What is the target? It is a carboxypeptidase family protein from Actinoplanes, and the chain used here may be only one domain of it. The binder is a small designed protein of 81 residues. Every structure and every verdict on binding here is computed by models, and none of it has been measured.

Target sequence: MARPLTPPTQRAGRVVDTSGRPVPYAIVVIVSGSVPMPEIALRTDADGRFGLRLPPGIFTLRAHGPDGSGDTAVEAGTAGDEIVITITPQTVAEGE

Starting binder sequence: QNGRPFLLIPARKYSRSELRRLARKFIKYLKEYYPDSPVYVMIERNNKDGSVTARELGPYPNEESNIDKIVEDIEKVLKEQ

Predicted starting complex, target first:
């Protein structure tokens, strides 16, 4: 298996709901990307945070929480802001 | 930051050779970028009702010598359908 030509860059991320509250236990996956990556999933910590090393490229990440999911596009390869993935709670009937 | 990486295995049919390749690729990634991380595996099933069931395995040493055990354990979980 060939290695990436450019080493991955560490990126910090956070999964939140539509009110900006952290979503612990969210599962973050790489849905697609412009360069090959191993099959990776991350689980957010108690504060909804995760870290991921990405080579230069364009990636779509998806977060799955207990109540729903969300996608975001990420451009990696230079310094970038924290990745934020917002979960839309599609199954929540609790009046959010 | 916490958010250790897992080897993601969506539930479907795999050959043993395919599982070995996935595990080896993940271990090489860990050795390069997360050398202190053990291997954890997440086996994910998307159910018909839209829910997701996940089973976690690990920790395993992040060494290629453990690939066969990791694959065997994955196969057992996939068979528990």

Where does the binder sit? It lies along target strands that include Ile27, Val29, the run from Ile40 to Arg43, and Gly51 to Arg53. Beside them is a loop with Met37, Pro38 and Glu39. The surface is mostly greasy, with charges at Glu39, Arg43, Asp45 and Arg53. The starting binder lays its first strand against target residues 39 to 41 and its first helix over the loop. This is the first working design.

What happens if glutamine 1 goes to tryptophan, in the binder's leading loop, and tyrosine 29 to leucine, on its first helix? Predicted affinity falls. Trp1 only grazes the target's Gln10 and Gly51. Tyr29 had packed on Met37, Pro38 and Ile40 while its side chain hydrogen-bonded to the backbone of Arg53; Leu29 keeps only Pro38 and Ile40. Leucine has no polar group to replace that bond, a likely part of the loss, though the mutations came together. The working design is unchanged.

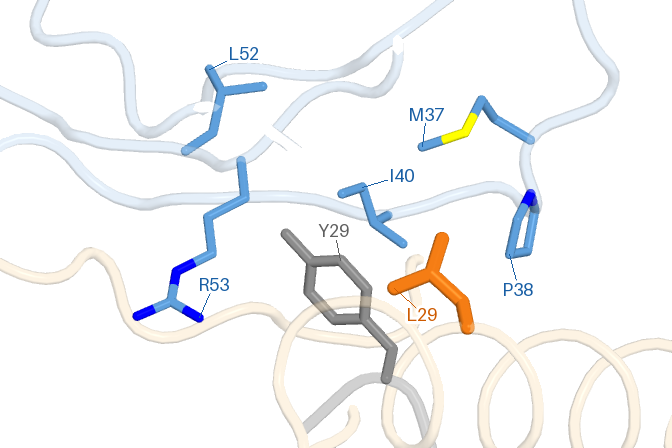
Tyrosine 29 to leucine, with the old side chain in gray, the new one in orange and target residues Met37, Pro38, Ile40, Leu52 and Arg53 in blue. The close-ups each come from a single predicted structure, whose polar contacts are dashed; a bond that most other predictions lack is treated as absent in the text.

Now take proline 10 to arginine, on the first strand, and asparagine 62 to leucine, in a loop away from the target. What do they do as a pair? The variant is predicted to boost binding, and both mutations are carried forward. Pro10 had no steady contact; Arg10 forms a salt bridge with the target's Glu39, a natural match of opposite charges. Residue 62 touches nothing before or after, and the binder's Tyr33 gains packing on Pro55. The pair alone cannot say how the credit divides.

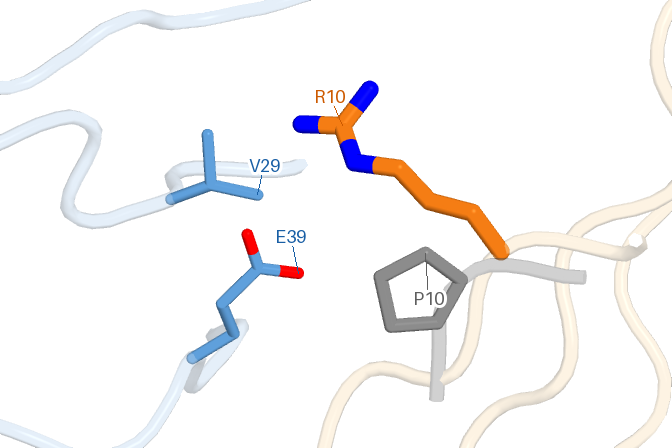
Proline 10 to arginine, beside target residues Val29 and Glu39.

Does the binder notice arginine 24 to lysine, on the first helix, together with aspartate 73 to glutamate, on the second? Hardly: predicted affinity stays about level, and the working design stands. Neither position has a steady target contact in either form, and each swap preserves its charge, which probably explains the quiet result. Small gains by Asn2 on Asp45 and Met42 on Arg43 do not change the ranking.

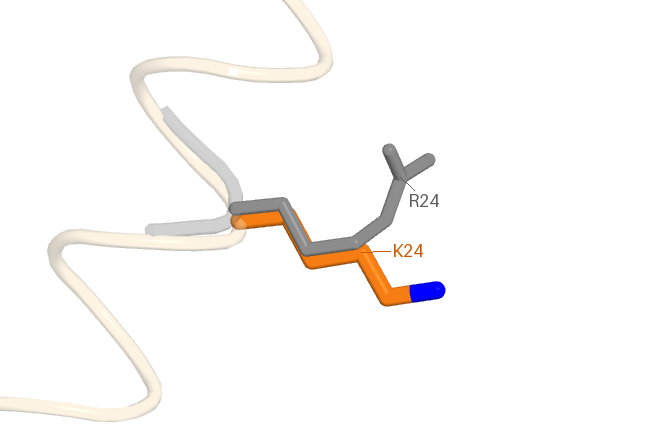
Arginine 24 to lysine, with no target residue close enough to be drawn.

What if tyrosine 29 goes to arginine while glutamate 56, on the third strand, goes to leucine? Predicted affinity falls sharply, and neither mutation is kept. Tyr29 had its packing and its bond to Arg53, and Glu56 had a salt bridge with the target's Arg43. With the changes, the model no longer places either residue reliably against the target. Leucine cannot pair with Arg43's charge, and arginine lacks tyrosine's aromatic ring; either loss could contribute, and the pair does not separate them.

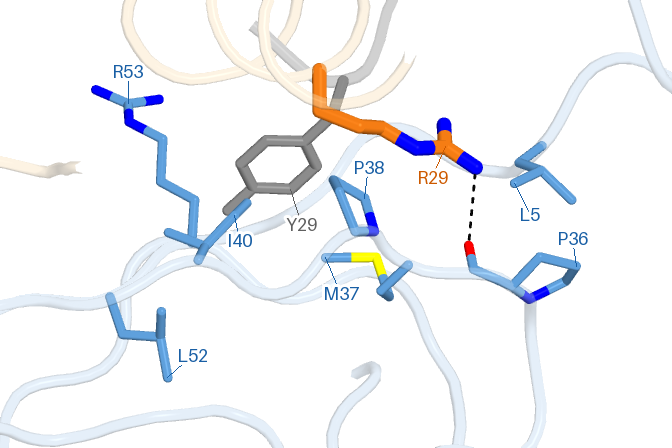
Tyrosine 29 to arginine, near target residues Leu5, Pro36, Met37, Pro38, Ile40, Leu52 and Arg53.

Could leucine 8 go to glutamate, in the middle of the first strand, with tyrosine 29 to isoleucine? This variant is predicted to diminish binding, so the working design stays put. Glu8 keeps the backbone pairing with the target's Glu39 but loses packing on Ile40, while Ile29 is left with Pro38 alone. The whole pose shifts too. A negative side chain beside the negative Glu39 is a plausible handicap, though the change at 29 may share the blame.

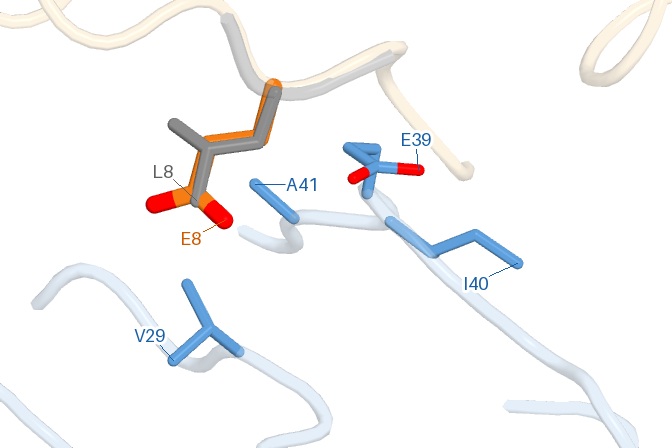
Leucine 8 to glutamate, against target residues Val29, Glu39, Ile40 and Ala41.

Is there room for glycine 3 to isoleucine, in the leading loop? There is, but it earns nothing: predicted affinity is about the same, and glycine remains. Gly3 only brushed the target's Leu42 and Arg43, whereas Ile3 packs on Gln10 and Gly51. Meanwhile the pose shifts, and Tyr33 gives up its packing on Arg53 and Pro55. The new greasy contact may simply be offset by what is lost elsewhere.

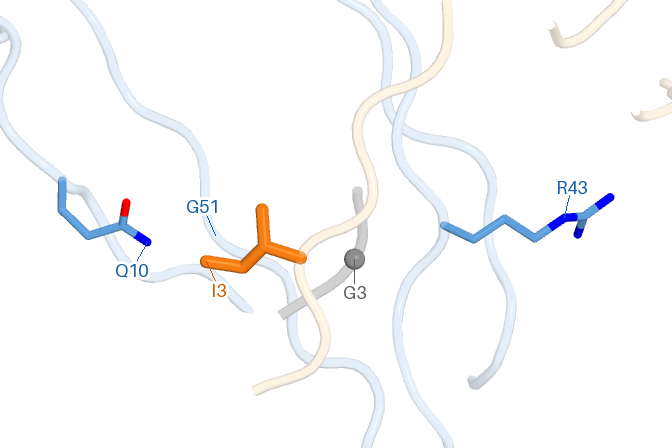
Glycine 3 to isoleucine, near target residues Gln10, Arg43 and Gly51.

What does leucine 22 to methionine do, one greasy side chain for another on the first helix? Predicted affinity rises, and Met22 joins the working design. Leu22 had no steady contact with the target; Met22 packs on Glu39, and Met42 also gains packing on Arg43. Methionine's longer, more flexible chain probably lets it reach where leucine could not. Here a single mutation earns the result.

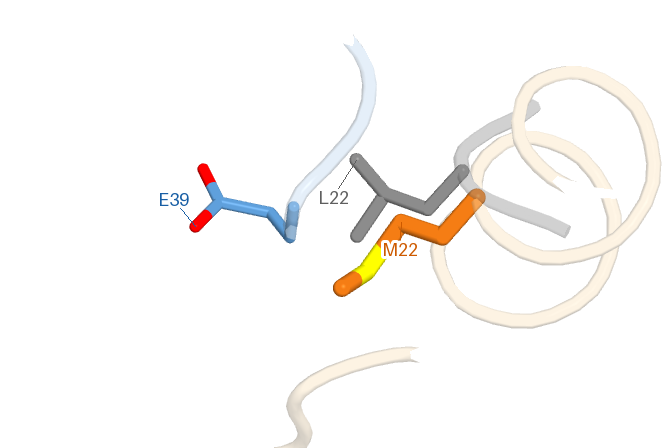
Leucine 22 to methionine, beside target residue Glu39.

Suppose lysine 25 goes to isoleucine and tyrosine 29 to asparagine, both on the helix over the target's loop. How does that fare? Badly: a large predicted drop, and neither is kept. Lys25 had hydrogen-bonded to the backbone of Met37 and packed on Pro38; Ile25 has no steady contact. Asn29 still packs on Pro38 and Ile40 but loses Met37 and the bond to Arg53. Asparagine is small and has no aromatic ring, and isoleucine cannot hydrogen-bond through its side chain, so both changes may hurt.

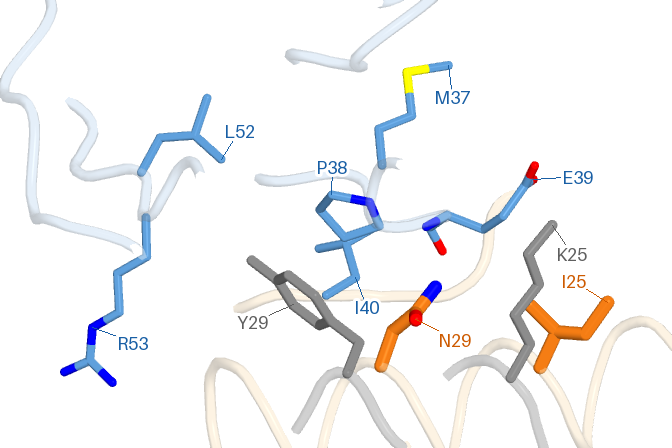
Lysine 25 to isoleucine and tyrosine 29 to asparagine, around target residues Met37, Pro38, Glu39, Ile40, Leu52 and Arg53.

What if arginine 10 is turned back to proline, with everything else left alone? Predicted affinity falls, so arginine stays. This isolates position 10: arginine helps, whatever Leu62 adds. Yet in the current model Arg10 no longer holds a steady contact, so the contacts do not fully explain it. A general attraction between its positive charge and the nearby Glu39 is one possibility.

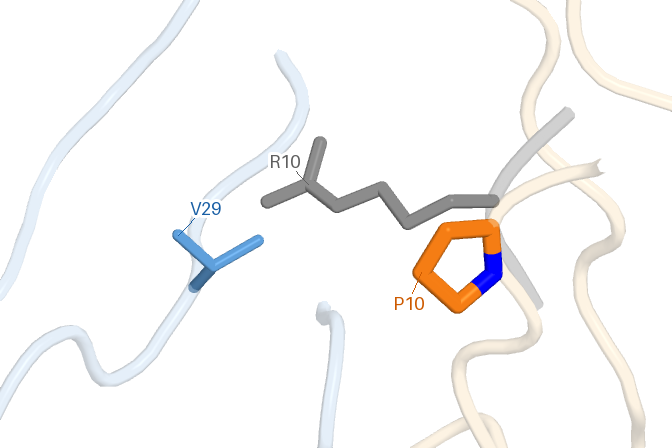
Arginine 10 to proline, near target residue Val29.

Does proline 5 to histidine, where the leading loop meets the first strand, change much? The prediction is about even, and proline is retained. Pro5 only skims Ile40, Ala41 and Leu42 of the target. His5 packs on Leu42 and hydrogen-bonds to the backbone of Gly51, but Tyr33 loses Pro55 and Met42 loses Arg43. Gains and losses seem to cancel.

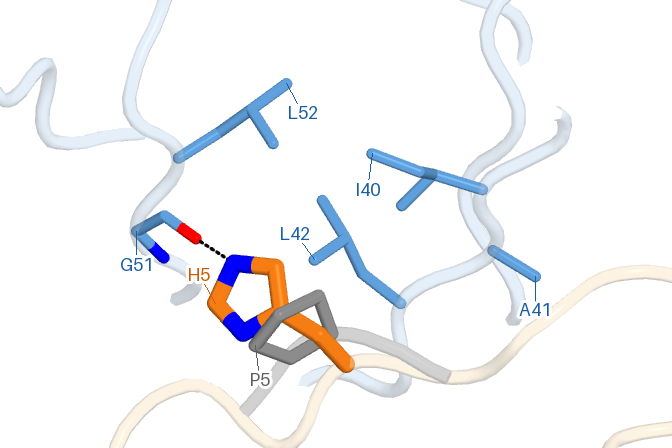
Proline 5 to histidine, with target residues Ile40, Ala41, Leu42, Gly51 and Leu52.

How much can leucine 7 to isoleucine matter, when the two side chains are the same size? A great deal: predicted affinity drops steeply, and leucine stays. Residue 7 itself only grazes Glu39 in both forms. The damage shows next door, where Leu8 loses its packing on Glu39 and Ile40, and Lys25 loses its bond to Met37's backbone. Isoleucine branches closer to the backbone, which may disturb the strand, but the contacts do not prove it.

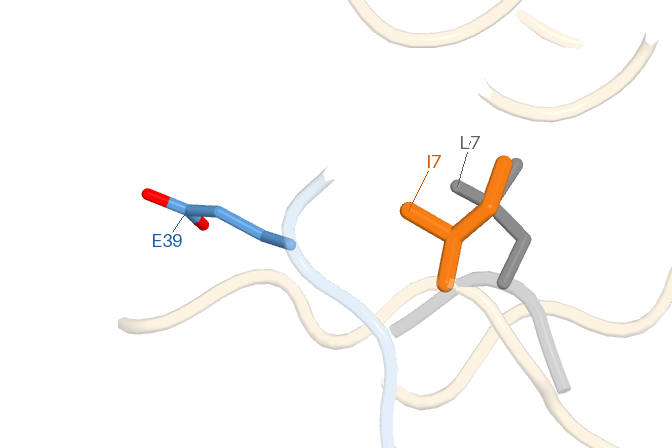
Leucine 7 to isoleucine, near target residue Glu39.

What about the end of the first helix, with tyrosine 33 to lysine and tyrosine 34 to phenylalanine? Predicted affinity again falls far, and both tyrosines remain. Tyr33 packs on Arg53, Leu54 and Pro55 and bonds to Arg53 through its own backbone; Tyr34 packs on Arg53 and hydrogen-bonds to that residue's backbone with its side chain. The model places neither replacement with confidence. Lysine brings a positive charge toward Arg53, and phenylalanine lacks the hydroxyl, so either may be at fault.

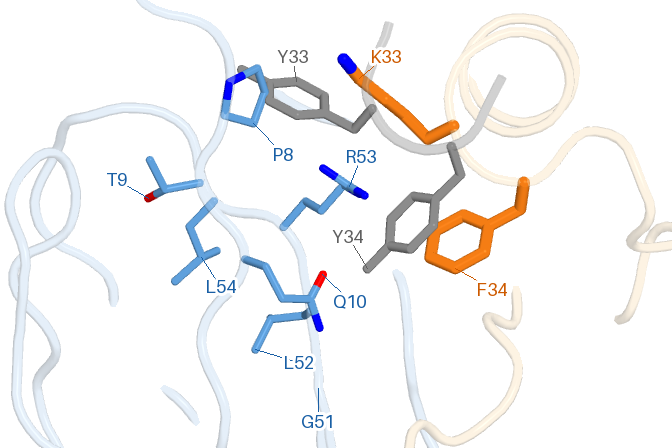
Tyrosine 33 to lysine and tyrosine 34 to phenylalanine, around target residues Pro8, Thr9, Gln10, Gly51, Leu52, Arg53 and Leu54.

Would glutamate 44 to methionine, on the second strand, suit the surface better? It is predicted to boost binding, and Met44 is carried forward. Glu44 had no steady contact, while Met44 packs on the target's Val29. Val52 also gains packing on His64, though Lys25 loses its bond to Met37's backbone. An uncharged, greasy side chain is a likelier partner for valine than a charged one.

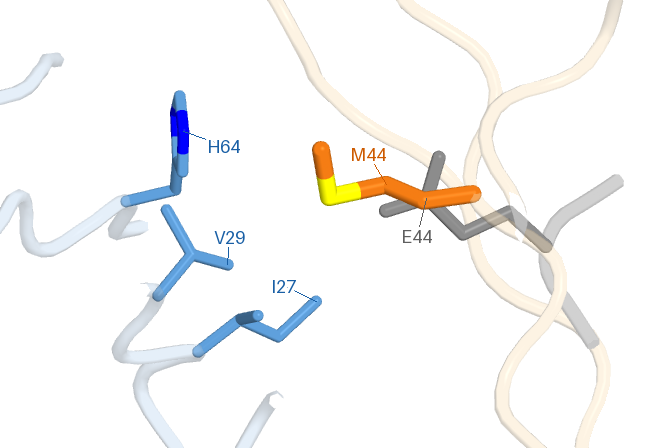
Glutamate 44 to methionine, near target residues Ile27, Val29 and His64.

Next, proline 5 to serine with asparagine 66 to serine, the latter on the second helix: does this pair hold up? No, predicted affinity falls, and the working design keeps both original residues. Ser5 skims the same Ile40, Ala41 and Leu42 as proline did, and residue 66 touches nothing either way. Met42 loses its packing on Ala41, but why is not clear from the contacts.

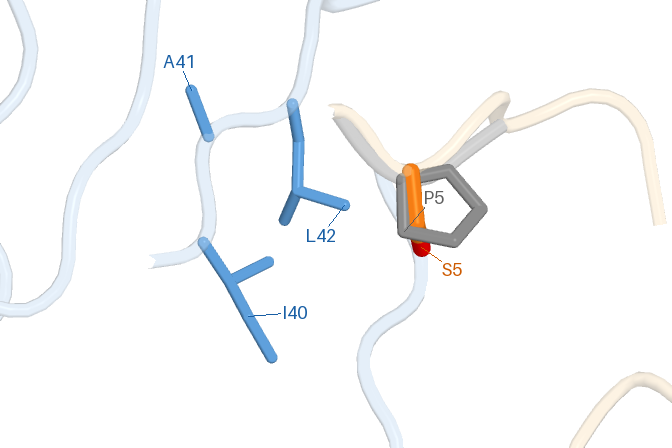
Proline 5 to serine, made together with a change at residue 66, near target residues Ile40, Ala41 and Leu42.

Does glutamine 1 to histidine matter, at the very start of the chain? The variant is predicted to bind about as well as before, so glutamine stays. Both side chains merely graze the target's Asp45. With so little contact to alter, a flat result is unsurprising.

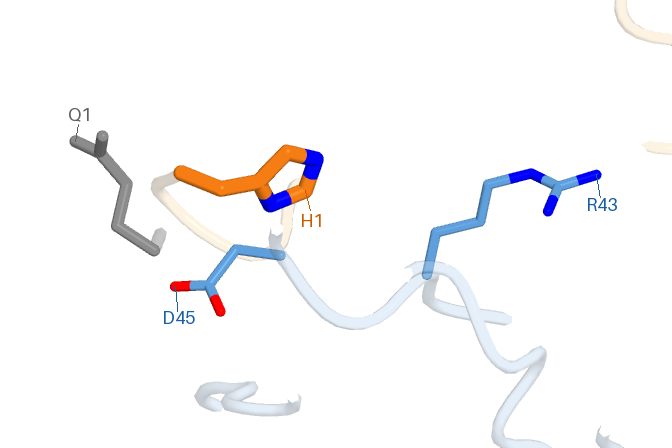
Glutamine 1 to histidine, near target residues Arg43 and Asp45.

What if proline 5 goes to serine again, this time with lysine 25 to aspartate? Predicted affinity falls, and neither mutation is adopted. Ser5 again makes the same light contacts as proline. Lys25 had packed on Pro38, which Asp25 scarcely reaches, and Met42 loses Ala41. Aspartate is shorter and negatively charged, a poor prospect near Glu39, but serine may contribute as well.

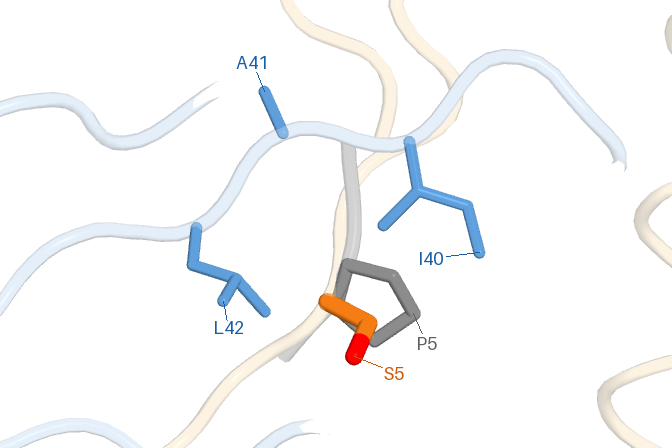
Proline 5 to serine, made together with a change at residue 25, near target residues Ile40, Ala41 and Leu42.

Can asparagine 2 to tyrosine, in the leading loop, pair with leucine 8 to lysine? Predicted affinity barely moves, and the working design is kept. Tyr2 packs on Asp45, where Asn2 only brushed Gly51. Lys8 retains all of leucine's packing and backbone pairing and adds a salt bridge with Glu39. Opposite charges probably make lysine tolerable here, though the pair hides each separate effect.

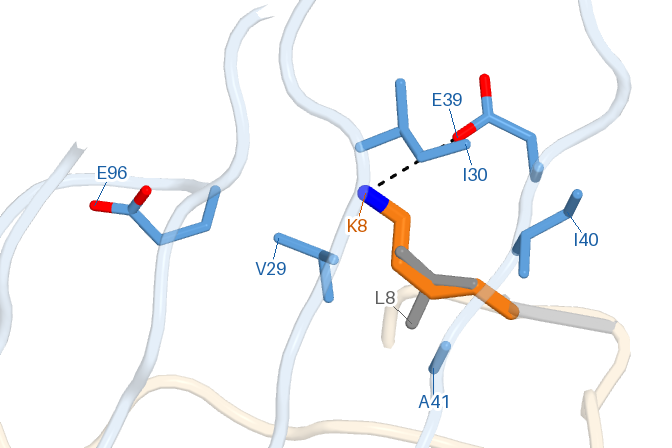
Leucine 8 to lysine, among target residues Val29, Ile30, Glu39, Ile40, Ala41 and Glu96.

And asparagine 66 to serine by itself? Predicted affinity is about unchanged, and asparagine remains. The residue has no steady target contact in either form, which fits. It also sheds light on the earlier pair: serine at position 5 is the likelier cause of that fall.

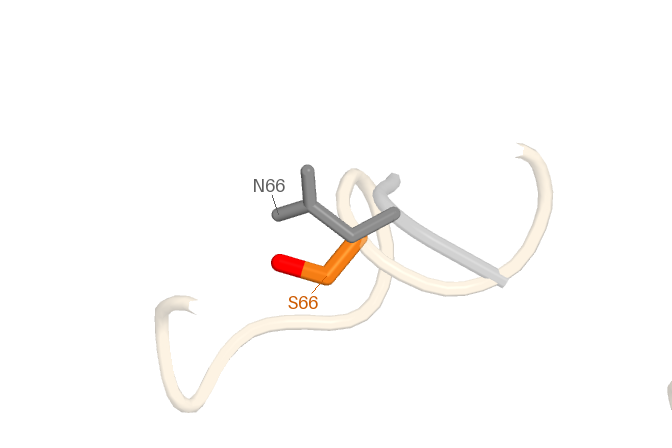
Asparagine 66 to serine, with no target residue close enough to be drawn.

Does leucine 30 to methionine repeat the success of methionine elsewhere on the first helix? It does not: the prediction is roughly level, and leucine stays. Neither side chain has a steady contact with the target, so the extra reach seems to find nothing to use.

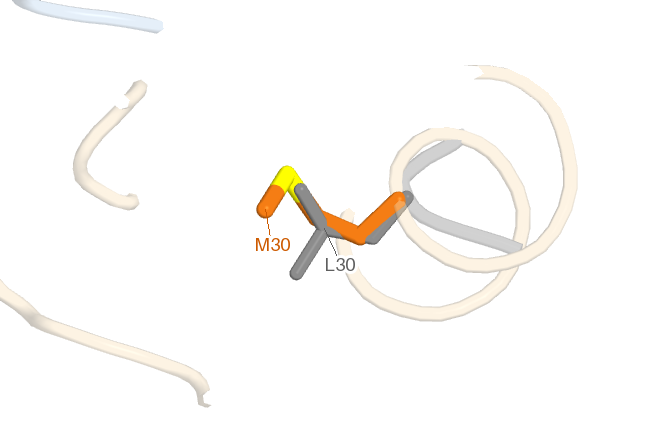
Leucine 30 to methionine, with no target residue close enough to be drawn.

Which design is best overall? It is the working design as it now stands, with arginine 10, methionine 22, methionine 44 and leucine 62, and its predicted affinity is far above the starting binder's.

Final binder sequence: QNGRPFLLIRARKYSRSELRRMARKFIKYLKEYYPDSPVYVMIMRNNKDGSVTARELGPYPLEESNIDKIVEDIEKVLKEQ

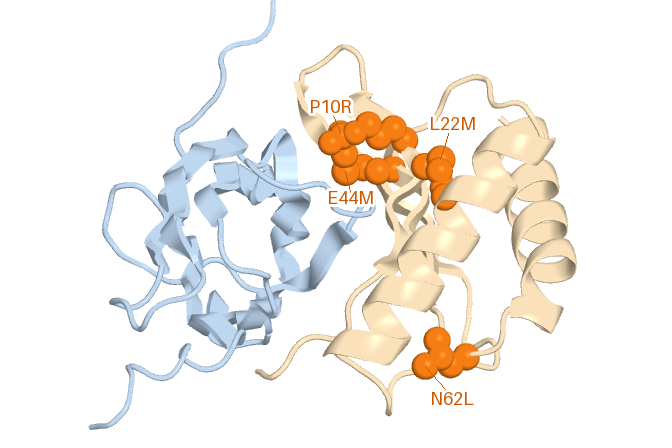
The whole final complex, with the target in pale blue, the binder in pale orange and the side chains that differ from the start as orange spheres.

So what does this target want from a binder? The predictions favor tyrosine at position 29, packed on Met37, Pro38 and Ile40 and bonded to Arg53's backbone; leucine, arginine, isoleucine and asparagine all accompany a fall, though always beside a second mutation. They favor keeping Tyr33 and Tyr34 at Arg53, tested only as a pair, and Lys25 over Pro38, where isoleucine and aspartate do poorly in company. Near Glu39, a positive charge at position 10 helps on its own. At position 8, leucine serves well and lysine seems tolerated, while glutamate looks unwise. Methionine pays at 22 and 44, where it finds Glu39 and Val29, but not at 30, where it finds nothing. Leu7 is best left alone, and at position 5 proline or histidine looks safer than serine. Glu56 pairs sensibly with Arg43, though its loss was never tested alone. Positions without steady contact, such as 24, 66 and 73, offer little to gain from the swaps tried.